# Antibody contacts with a plasmid stabilization system protein

The target is a plasmid stabilization system protein from Planctomycetota.

Target sequence: MDYKLIWSPDALTDIEAIGDYISRDSAFYAESTVLKIYESPQSLVNFPKQGRVIPEIGNQNIRELFVFQYRIIYEIKCDEIHILTVIHGKRLLERDQI

Starting antibody Fv, with heavy (H:) and light (L:) chains each numbered sequentially: VH: QVQLQESGPGLVKPSETLSLTCSVSGASKEYGDLIWIRQPAGKGLEWIGRFMVINLKYYNPSLRSRVTMSVDTSKNQFSLKLTSVTAADTAVYYCARIEYTIDDGELNFYWGQGTLVTVSS VL: DIQMTQSPATLSASVGDRVSITCRASQSIKENLAWYQQKPGKAPKLLIYKASDQQSGVPSRFSGSGSGSEFTLTISSLQPDDFAIYYCQQFSPSGDTFGQGTKVEIK

Folding the sequences together gives this model.
Amino acid sequence: MDYKLIWSPDALTDIEAIGDYISRDSAFYAESTVLKIYESPQSLVNFPKQGRVIPEIGNQNIRELFVFQYRIIYEIKCDEIHILTVIHGKRLLERDQI
Amino acid sequence: QVQLQESGPGLVKPSETLSLTCSVSGASKEYGDLIWIRQPAGKGLEWIGRFMVINLKYYNPSLRSRVTMSVDTSKNQFSLKLTSVTAADTAVYYCARIEYTIDDGELNFYWGQGTLVTVSS
Amino acid sequence: DIQMTQSPATLSASVGDRVSITCRASQSIKENLAWYQQKPGKAPKLLIYKASDQQSGVPSRFSGSGSGSEFTLTISSLQPDDFAIYYCQQFSPSGDTFGQGTKVEIK
Repeated sequence: MDYKLIWSPDALTDIEAIGDYISRDSAFYAESTVLKIYESPQSLVNFPKQGRVIPEIGNQNIRELFVFQYRIIYEIKCDEIHILTVIHGKRLLERDQI
Repeated sequence: QVQLQESGPGLVKPSETLSLTCSVSGASKEYGDLIWIRQPAGKGLEWIGRFMVINLKYYNPSLRSRVTMSVDTSKNQFSLKLTSVTAADTAVYYCARIEYTIDDGELNFYWGQGTLVTVSS
Repeated sequence: DIQMTQSPATLSASVGDRVSITCRASQSIKENLAWYQQKPGKAPKLLIYKASDQQSGVPSRFSGSGSGSEFTLTISSLQPDDFAIYYCQQFSPSGDTFGQGTKVEIK
């Protein structure tokens, strides 16, 4: 069973904003942090239910991975894994982000 | 054992486009920052641009309108195009790569040998 | 963008001297600064990153200090191999600006 990983435009914009933030604070760490966030969901291709179900959403197909202090929000749709957004772990997930 | 090698034409005519390629070998599969820097003869270092993973690009504002960077991962190549060149663009051009390894906290900078590009009629 | 002012432009010194080079940023860059050594006809070589972290393989006589907007590279006992041009560079989304360079030459 081969899942396909798809990054939404919003999630890519989130990664860019995270990269800019880290670059201002810790420039030498920024690239490796962004890379780790970007590559971490690749494991979902083999283990789509690896992430935790988000309890306030209540949908078994909308889950999250934690990488450092960030939450990667994704949806399982048929044979696809859609990365919906990436937010700081202290932020509340808003419904319009999914 | 990351190695970088710049290549391209040594001579470019005014108003034309300077095109350079950096071949990257020995790098791990994790990406590092890819950087273009130049140095006119007898002068200081000037940053051109930095390419991060997932297509994050930062450009020197004074060059931004003329500069394009791209990466071809299938060929392990990092490219620079600088349009509408003048004699002021004559310089040694370096590519560089910055890698940071979280597990051992080690940062590595790799520089190419540099390639001279002369802009002359 | 962030301006980097490096001083002095030229530093004359003897083997065994303690020398210091300063870079000042036009606004706070925290610790996002690197120091390089460049010899004639060669690419620059990283000495210090994150303002004070010594690169692997760099002699212990090279040290960096500072944070925010003022940074210093110190060579505790100058060796013949240390006569070169030194650059600082800051890193930010607005640009990765170099200082103008400091030439360290024989007195």

All structures and binding changes described here are computed predictions, and none has been measured in the lab.

## The light chain and CDR-H1

Round 1 tries L:P93L in CDR-L3, which is predicted to be harmful. The proline rests against target D20, S23 and R24, and with leucine the antibody has no reliable placement. The compact ring may suit this spot or hold the loop in shape, and a longer, more flexible side chain does not replace it on its own.

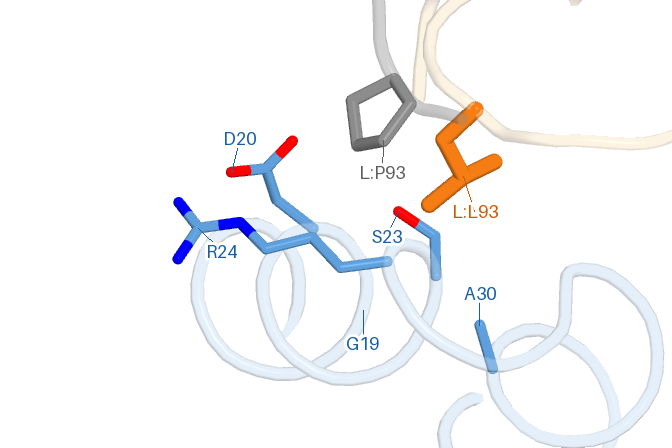
L:P93L near target D20, S23 and R24, with the old side chain in gray, the new one in orange and target residues in blue. In every panel, a dashed line is a polar contact in that particular model; only those that persist from model to model count as bonds in the text.

In round 2, H:G32Y in CDR-H1 is computed to be unfavorable. The glycine only grazes target E31, and the tyrosine variant's binding position is uncertain. A bulky aromatic ring may be hard to fit here, though no contacts are available to confirm that.

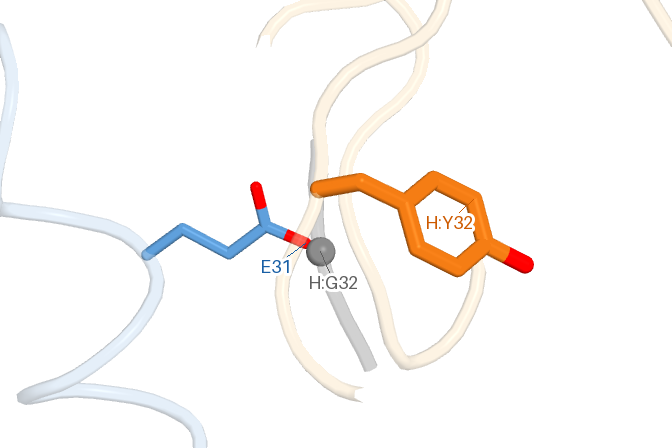
H:G32Y beside target E31.

Round 3 makes the framework edit L:Y49H, predicted to be damaging. The tyrosine lies against target F28, as do L:K50, L:F91 and H:L107. Histidine yields no dependable complex, perhaps because its smaller, more polar ring covers the phenylalanine less well. The starting sequence remains the best design so far.

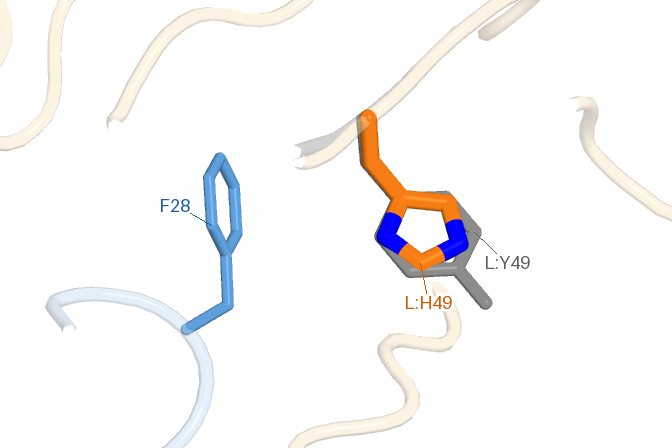
L:Y49H beside target F28, with the variant laid onto the earlier pose.

## The heavy-chain loops around target E31

Round 4 introduces H:E99R in CDR-H3 and is predicted to be helpful. Neither glutamate nor arginine holds a steady contact with the target, so direct contacts do not explain the gain. Elsewhere, the close approach of like charges between H:D33 and target E31 disappears, and L:N32 stops touching target S26. Exchanging a negative charge for a positive one may suit a target face that carries the acids E16, D20, E31 and E39. The edit is carried forward.

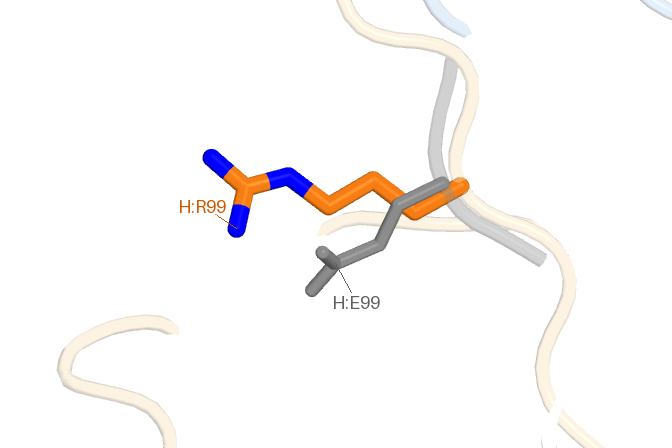
H:E99R, with no target residue near enough to be drawn.

Round 5 combines H:D33N/H:M52L/H:Y100F, and the set is computed to be favorable. Each position keeps its partners: H:N33 lies against target E31, H:L52 in CDR-H2 against target A30 and E31, and H:F100 against target Y29. Asparagine removes a negative charge beside an acid, while leucine and phenylalanine preserve hydrophobic contact. Charge relief is a plausible reason, but no edit is isolated. All three join the best design so far.

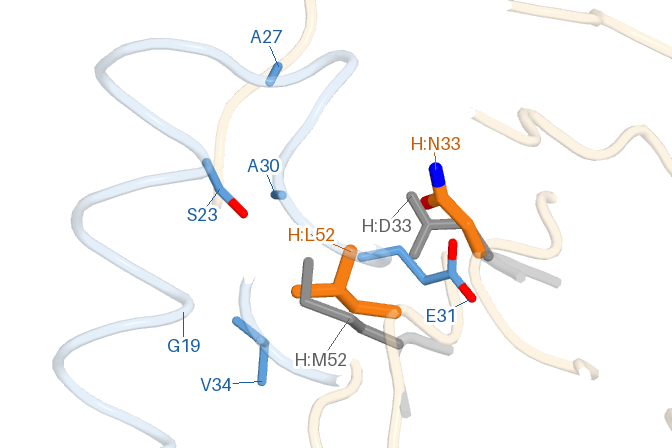
H:M52L and H:D33N near target A30, E31 and V34.

In round 6, H:G32K/H:V53R/H:I102L is predicted to be very harmful. Beforehand, H:G32 skims target E31, H:V53 sits against target E31, V34 and L35, and H:I102 meets target S32. The variant cannot be placed with confidence. Long, charged side chains may fit poorly against this partly hydrophobic helix despite the acid nearby, although the change in branching at H:102 could also matter.

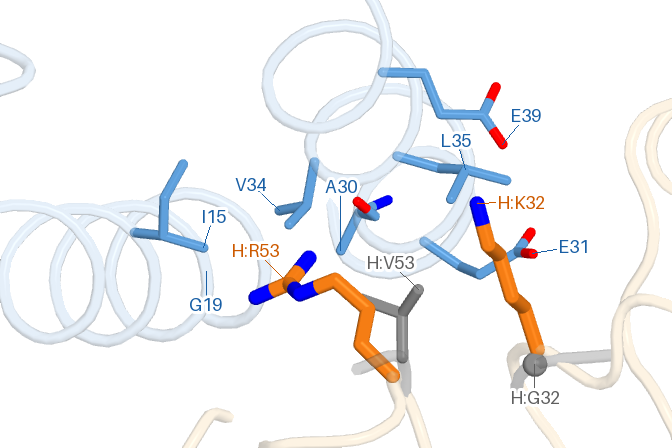
H:V53R and H:G32K laid onto the earlier pose, near target E31, V34, L35 and E39.

Round 7 tests H:T101D in CDR-H3, computed to be strongly unfavorable. The threonine has no steady partner, and the aspartate only brushes target S32. The antibody shifts: H:L52 moves from target A30 to V34, H:V53 leaves target V34 and L35 and gains Y38, and H:N55 reaches target L12. An added acid may be unwelcome near this acidic face, or may alter the loop's shape.

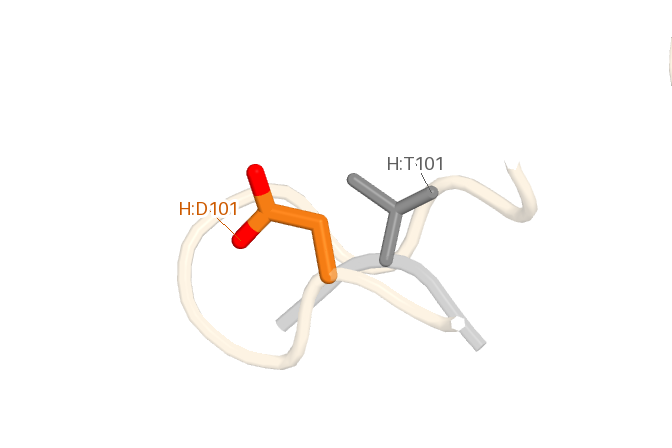
H:T101D, with no target residue within drawing range.

## Contacts along target E16 to L35

Round 8 brings H:E30Y/H:L56Y/H:Y58N/H:F100D, which is predicted to be severely damaging. In the best design so far, H:E30 touches target L35, H:L56 touches target E16, H:Y58 hydrogen-bonds to target D20, and H:F100 lies against target Y29. No reliable arrangement emerges after the edits. Trading an aromatic ring for an acid beside target Y29 is a likely cost, and the shorter asparagine may not reach D20, but the effects cannot be separated.

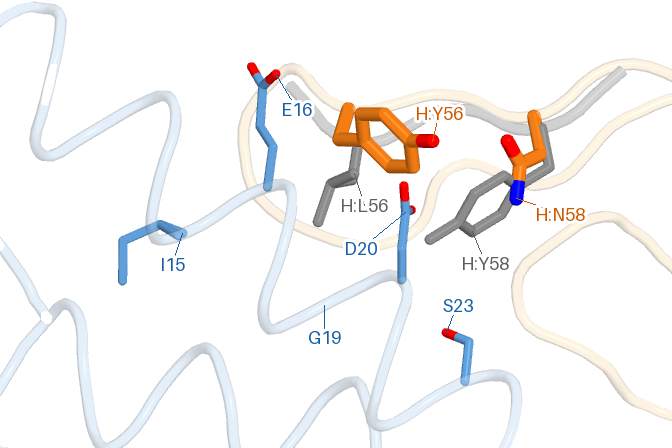
H:L56Y and H:Y58N laid onto the earlier pose, near target I15, E16 and D20.

For round 9, H:N33S/L:N32E/L:L33R is computed to be highly unfavorable. H:N33 normally contacts target E31, while in CDR-L1, L:N32 hydrogen-bonds to the backbone of target R24 and A27 and L:L33 grazes target F28. The edited antibody has no clear docking position. Glutamate cannot donate hydrogen bonds as the asparagine amide does, and arginine may disturb the loop, so either could contribute.

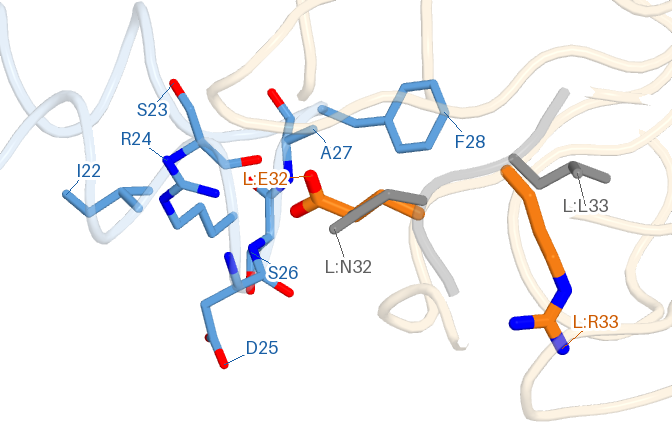
L:N32E and L:L33R laid onto the earlier pose, near target R24, D25, A27 and F28.

Round 10 applies H:N33R/H:R50Y/H:F100L and is predicted to be very harmful. Before the edits, H:N33 meets target E31, H:F100 meets target Y29, and H:R50 in CDR-H2 has no steady contact. The resulting complex is too uncertain to read. Crowding by the new arginine and loss of the aromatic pairing are both possible causes.

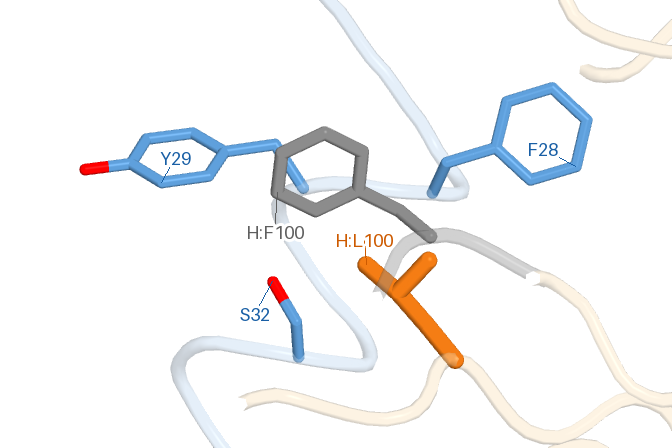
H:F100L near target F28, Y29 and S32.

## CDR-L3, CDR-H1 and CDR-H2 against the target helices

Round 11 repeats L:P93L on the best design so far, where it is predicted to be severely damaging. The antibody shifts, and the leucine lies against target G19, A30 and E31 in place of the proline's D20, S23 and R24. H:N33 gains a hydrogen bond to target E31, H:L52 moves from target A30 to V34, and H:V53 exchanges target V34 and L35 for Y38. The new contacts apparently do not make up for those lost.

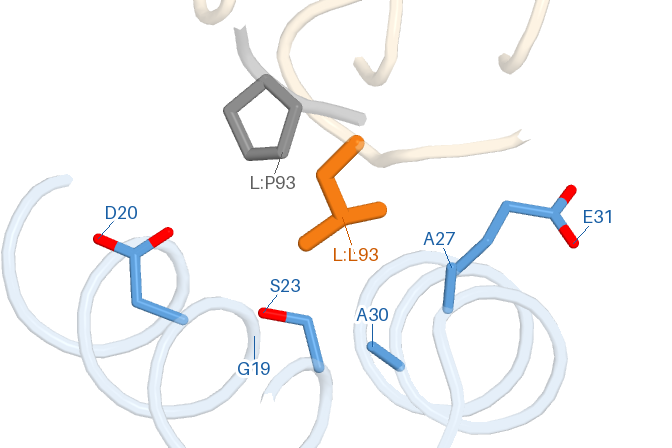
L:P93L near target G19, D20, A30 and E31, with the old binder laid onto the new pose.

In round 12, H:I54P in CDR-H2 is computed to be strongly unfavorable. Proline keeps the isoleucine's contact with target Y38, but the pose moves again. H:N33 gains a hydrogen bond to target E31 and H:L52 trades target A30 for V34 and L35, while H:V53 loses target L35 and H:Y58 loses its hydrogen bond to target D20. Proline restricts the backbone, which may reposition the loop at a cost elsewhere.

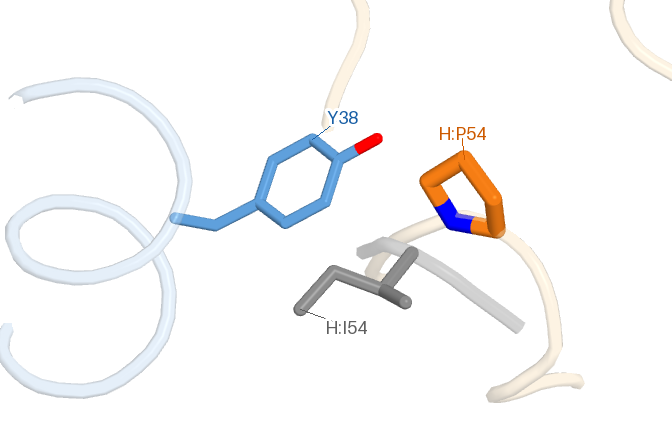
H:I54P beside target Y38, with the old binder laid onto the new pose.

Round 13 combines H:G32L/H:I54P/L:P93L/L:S94R, and the set is predicted to be advantageous. In a shifted pose, H:L32 reaches target L35, Y38 and E39, where glycine only skimmed E31. L:R94 replaces a serine that had no steady partner and forms salt bridges with target E16 and D20. H:P54 stays on target Y38, and L:L93 meets target G19 and E31.

Unedited residues also take part. H:R50 gains a salt bridge and H:N33 a hydrogen bond to target E31, which H:L52 leaves, and H:R99 pairs with target E39. Both H:I54P and L:P93L are predicted to be harmful alone, so the added hydrophobic contact and charge pairing may be what makes a shifted pose worthwhile. No single edit can be credited, and all four are carried forward.

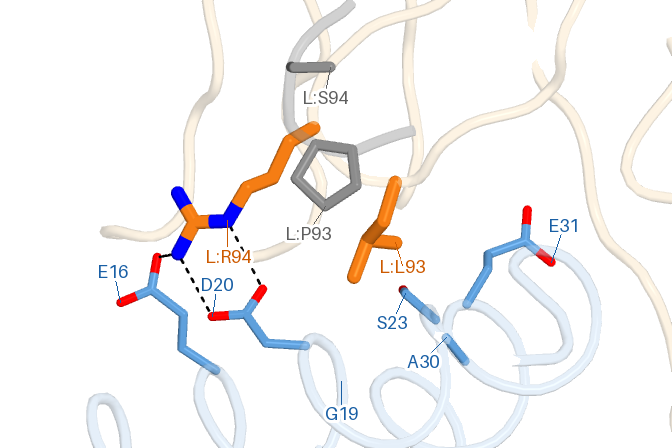
L:P93L and L:S94R near target E16, G19, D20 and E31, with the old binder laid onto the new pose.

## CDR-H2 and the light-chain contacts around target F28

Round 14 tries H:V53I/H:Y58F/L:F91G, which is predicted to be harmful. H:I53 keeps target Y38 and adds V34. However, H:F58 lacks the hydroxyl that hydrogen-bonds to target E16 in the best design so far, and L:G91 only grazes target A27, where phenylalanine covered A27 and F28. H:F100 also loses a backbone hydrogen bond to target E31. These losses seem to outweigh the extra hydrophobic contact.

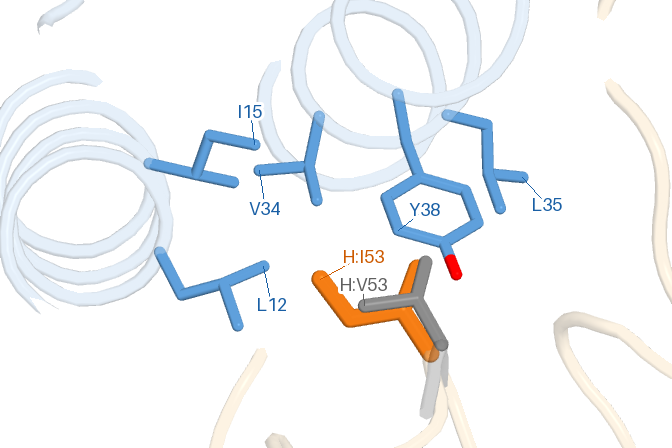
H:V53I near target V34, L35 and Y38.

In round 15, H:Y58K/L:K50I/L:F91M/L:R94H is computed to be highly unfavorable. H:K58 loses the tyrosine's hydrogen bond to target E16, and L:H94 offers only a hydrogen bond to target D20 in place of arginine's salt bridges with E16 and D20. L:I50 in CDR-L2 and L:M91 both still touch target F28, though methionine gives up A27. Poorer pairing with the acidic patch is a plausible cause, but the edits are not tested separately.

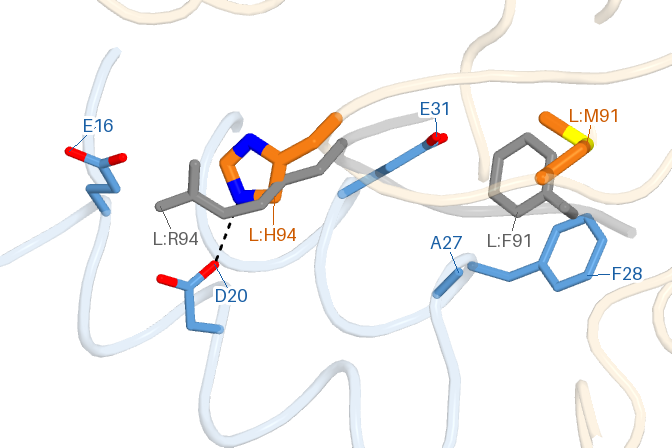
L:F91M and L:R94H near target E16, D20, A27 and F28.

Round 16 makes H:L52Y/H:P54S/L:F91Y, predicted to be severely damaging. The original side chains are nonpolar, with H:L52 on target V34 and L35, H:P54 on target Y38, and L:F91 on target A27 and F28. The variant has no trustworthy placement. Each edit brings a hydroxyl to a hydrophobic contact, where it may be costly to bury, and the bulk of H:Y52 could add to the problem.

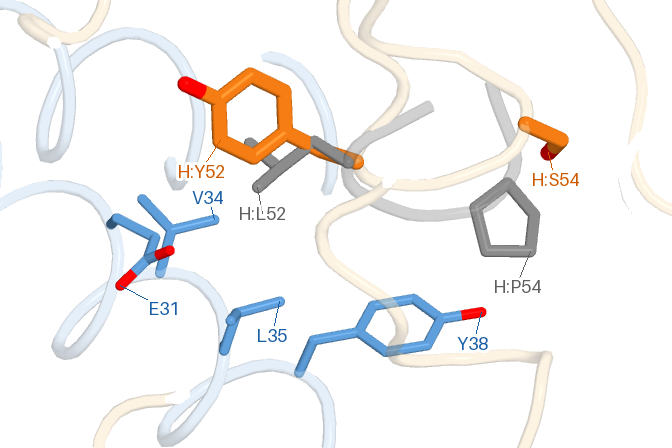
H:L52Y and H:P54S laid onto the earlier pose, near target V34, L35 and Y38.

## CDR-H3 and the surrounding loops

Round 17 tests H:L32K/H:I102E/L:Y49F and is computed to be unfavorable. H:K32 forms a salt bridge with target E39 but gives up leucine's contacts with L35 and Y38. H:E102 keeps target Y29 and S32 but loses F68, while L:F49 stays on target F28. H:L52 also loses target V34, and H:F100 its backbone hydrogen bond to target S32. The new salt bridge appears not to repay these mostly hydrophobic losses.

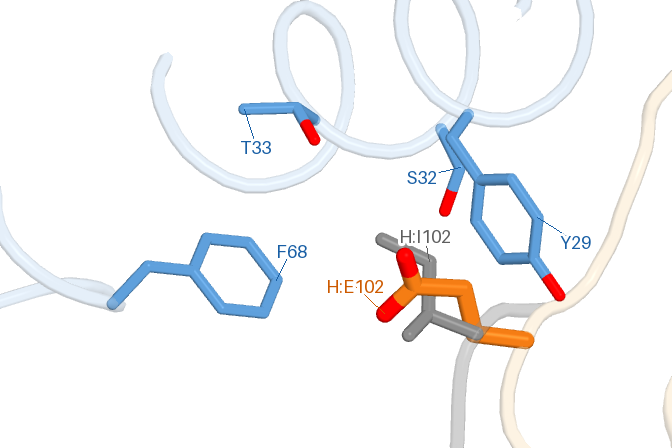
H:I102E near target Y29, S32, T33 and F68.

In round 18, H:P54W/H:I102E/L:E31I/L:L93H is predicted to be very harmful. Beforehand, H:P54 touches target Y38, H:I102 meets target Y29, S32 and F68, L:E31 skims target F28, and L:L93 lies against target G19 and E31. The variant's position is unresolved. Glutamate at H:102 may again suit its aromatic neighbors poorly, and tryptophan may crowd target Y38, but neither explanation is isolated.

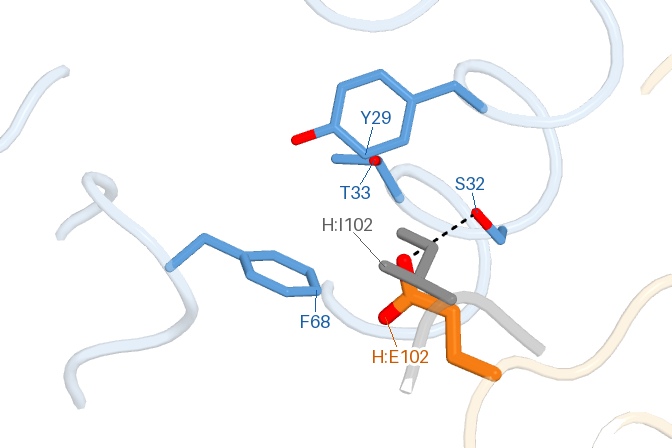
H:I102E shown with target Y29, S32, T33 and F68.

## The whole interface

The best design overall comes from round 13 and carries H:G32L/H:D33N/H:M52L/H:I54P/H:E99R/H:Y100F/L:P93L/L:S94R. Together these edits are predicted to be strongly advantageous relative to the start, and the interface is modelled with confidence.

Final sequence: VH: QVQLQESGPGLVKPSETLSLTCSVSGASKEYLNLIWIRQPAGKGLEWIGRFLVPNLKYYNPSLRSRVTMSVDTSKNQFSLKLTSVTAADTAVYYCARIRFTIDDGELNFYWGQGTLVTVSS VL: DIQMTQSPATLSASVGDRVSITCRASQSIKENLAWYQQKPGKAPKLLIYKASDQQSGVPSRFSGSGSGSEFTLTISSLQPDDFAIYYCQQFSLRGDTFGQGTKVEIK

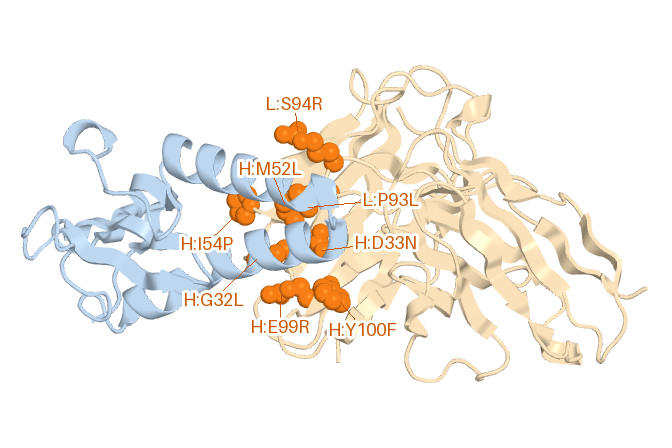
The final complex, with the target in pale blue, the binder in pale orange and side chains that differ from the start as orange spheres.

The predictions favor positive charges and hydrogen-bond donors placed opposite the target's acids. L:R94 pairs with target E16 and D20, H:R50 with target E31, and H:R99 with target E39. The neutral amide of H:N33 and the hydroxyl of H:Y58 add hydrogen bonds to target E31 and E16, respectively.

They also favor nonpolar cover for the hydrophobic surfaces. Aliphatic side chains at H:32, H:52, H:53 and H:54 suit target V34, L35 and Y38. Aromatic rings at L:49, L:91 and H:100 surround target F28, with H:F100 also meeting target Y29 and H:I102 reaching Y29 and F68. Beside this cluster, L:N32 hydrogen-bonds to the backbone of target A27.

The predictions disfavor new acids in CDR-H3, charged or hydroxyl-bearing replacements at the nonpolar contacts, and removal of the ring at L:91 or the partners of target E16 and D20. Most of that evidence comes from combined edits, so it is less certain for any one position. H:P54 and L:L93 are disfavored singly, and are favored here only as a set with H:L32 and L:R94.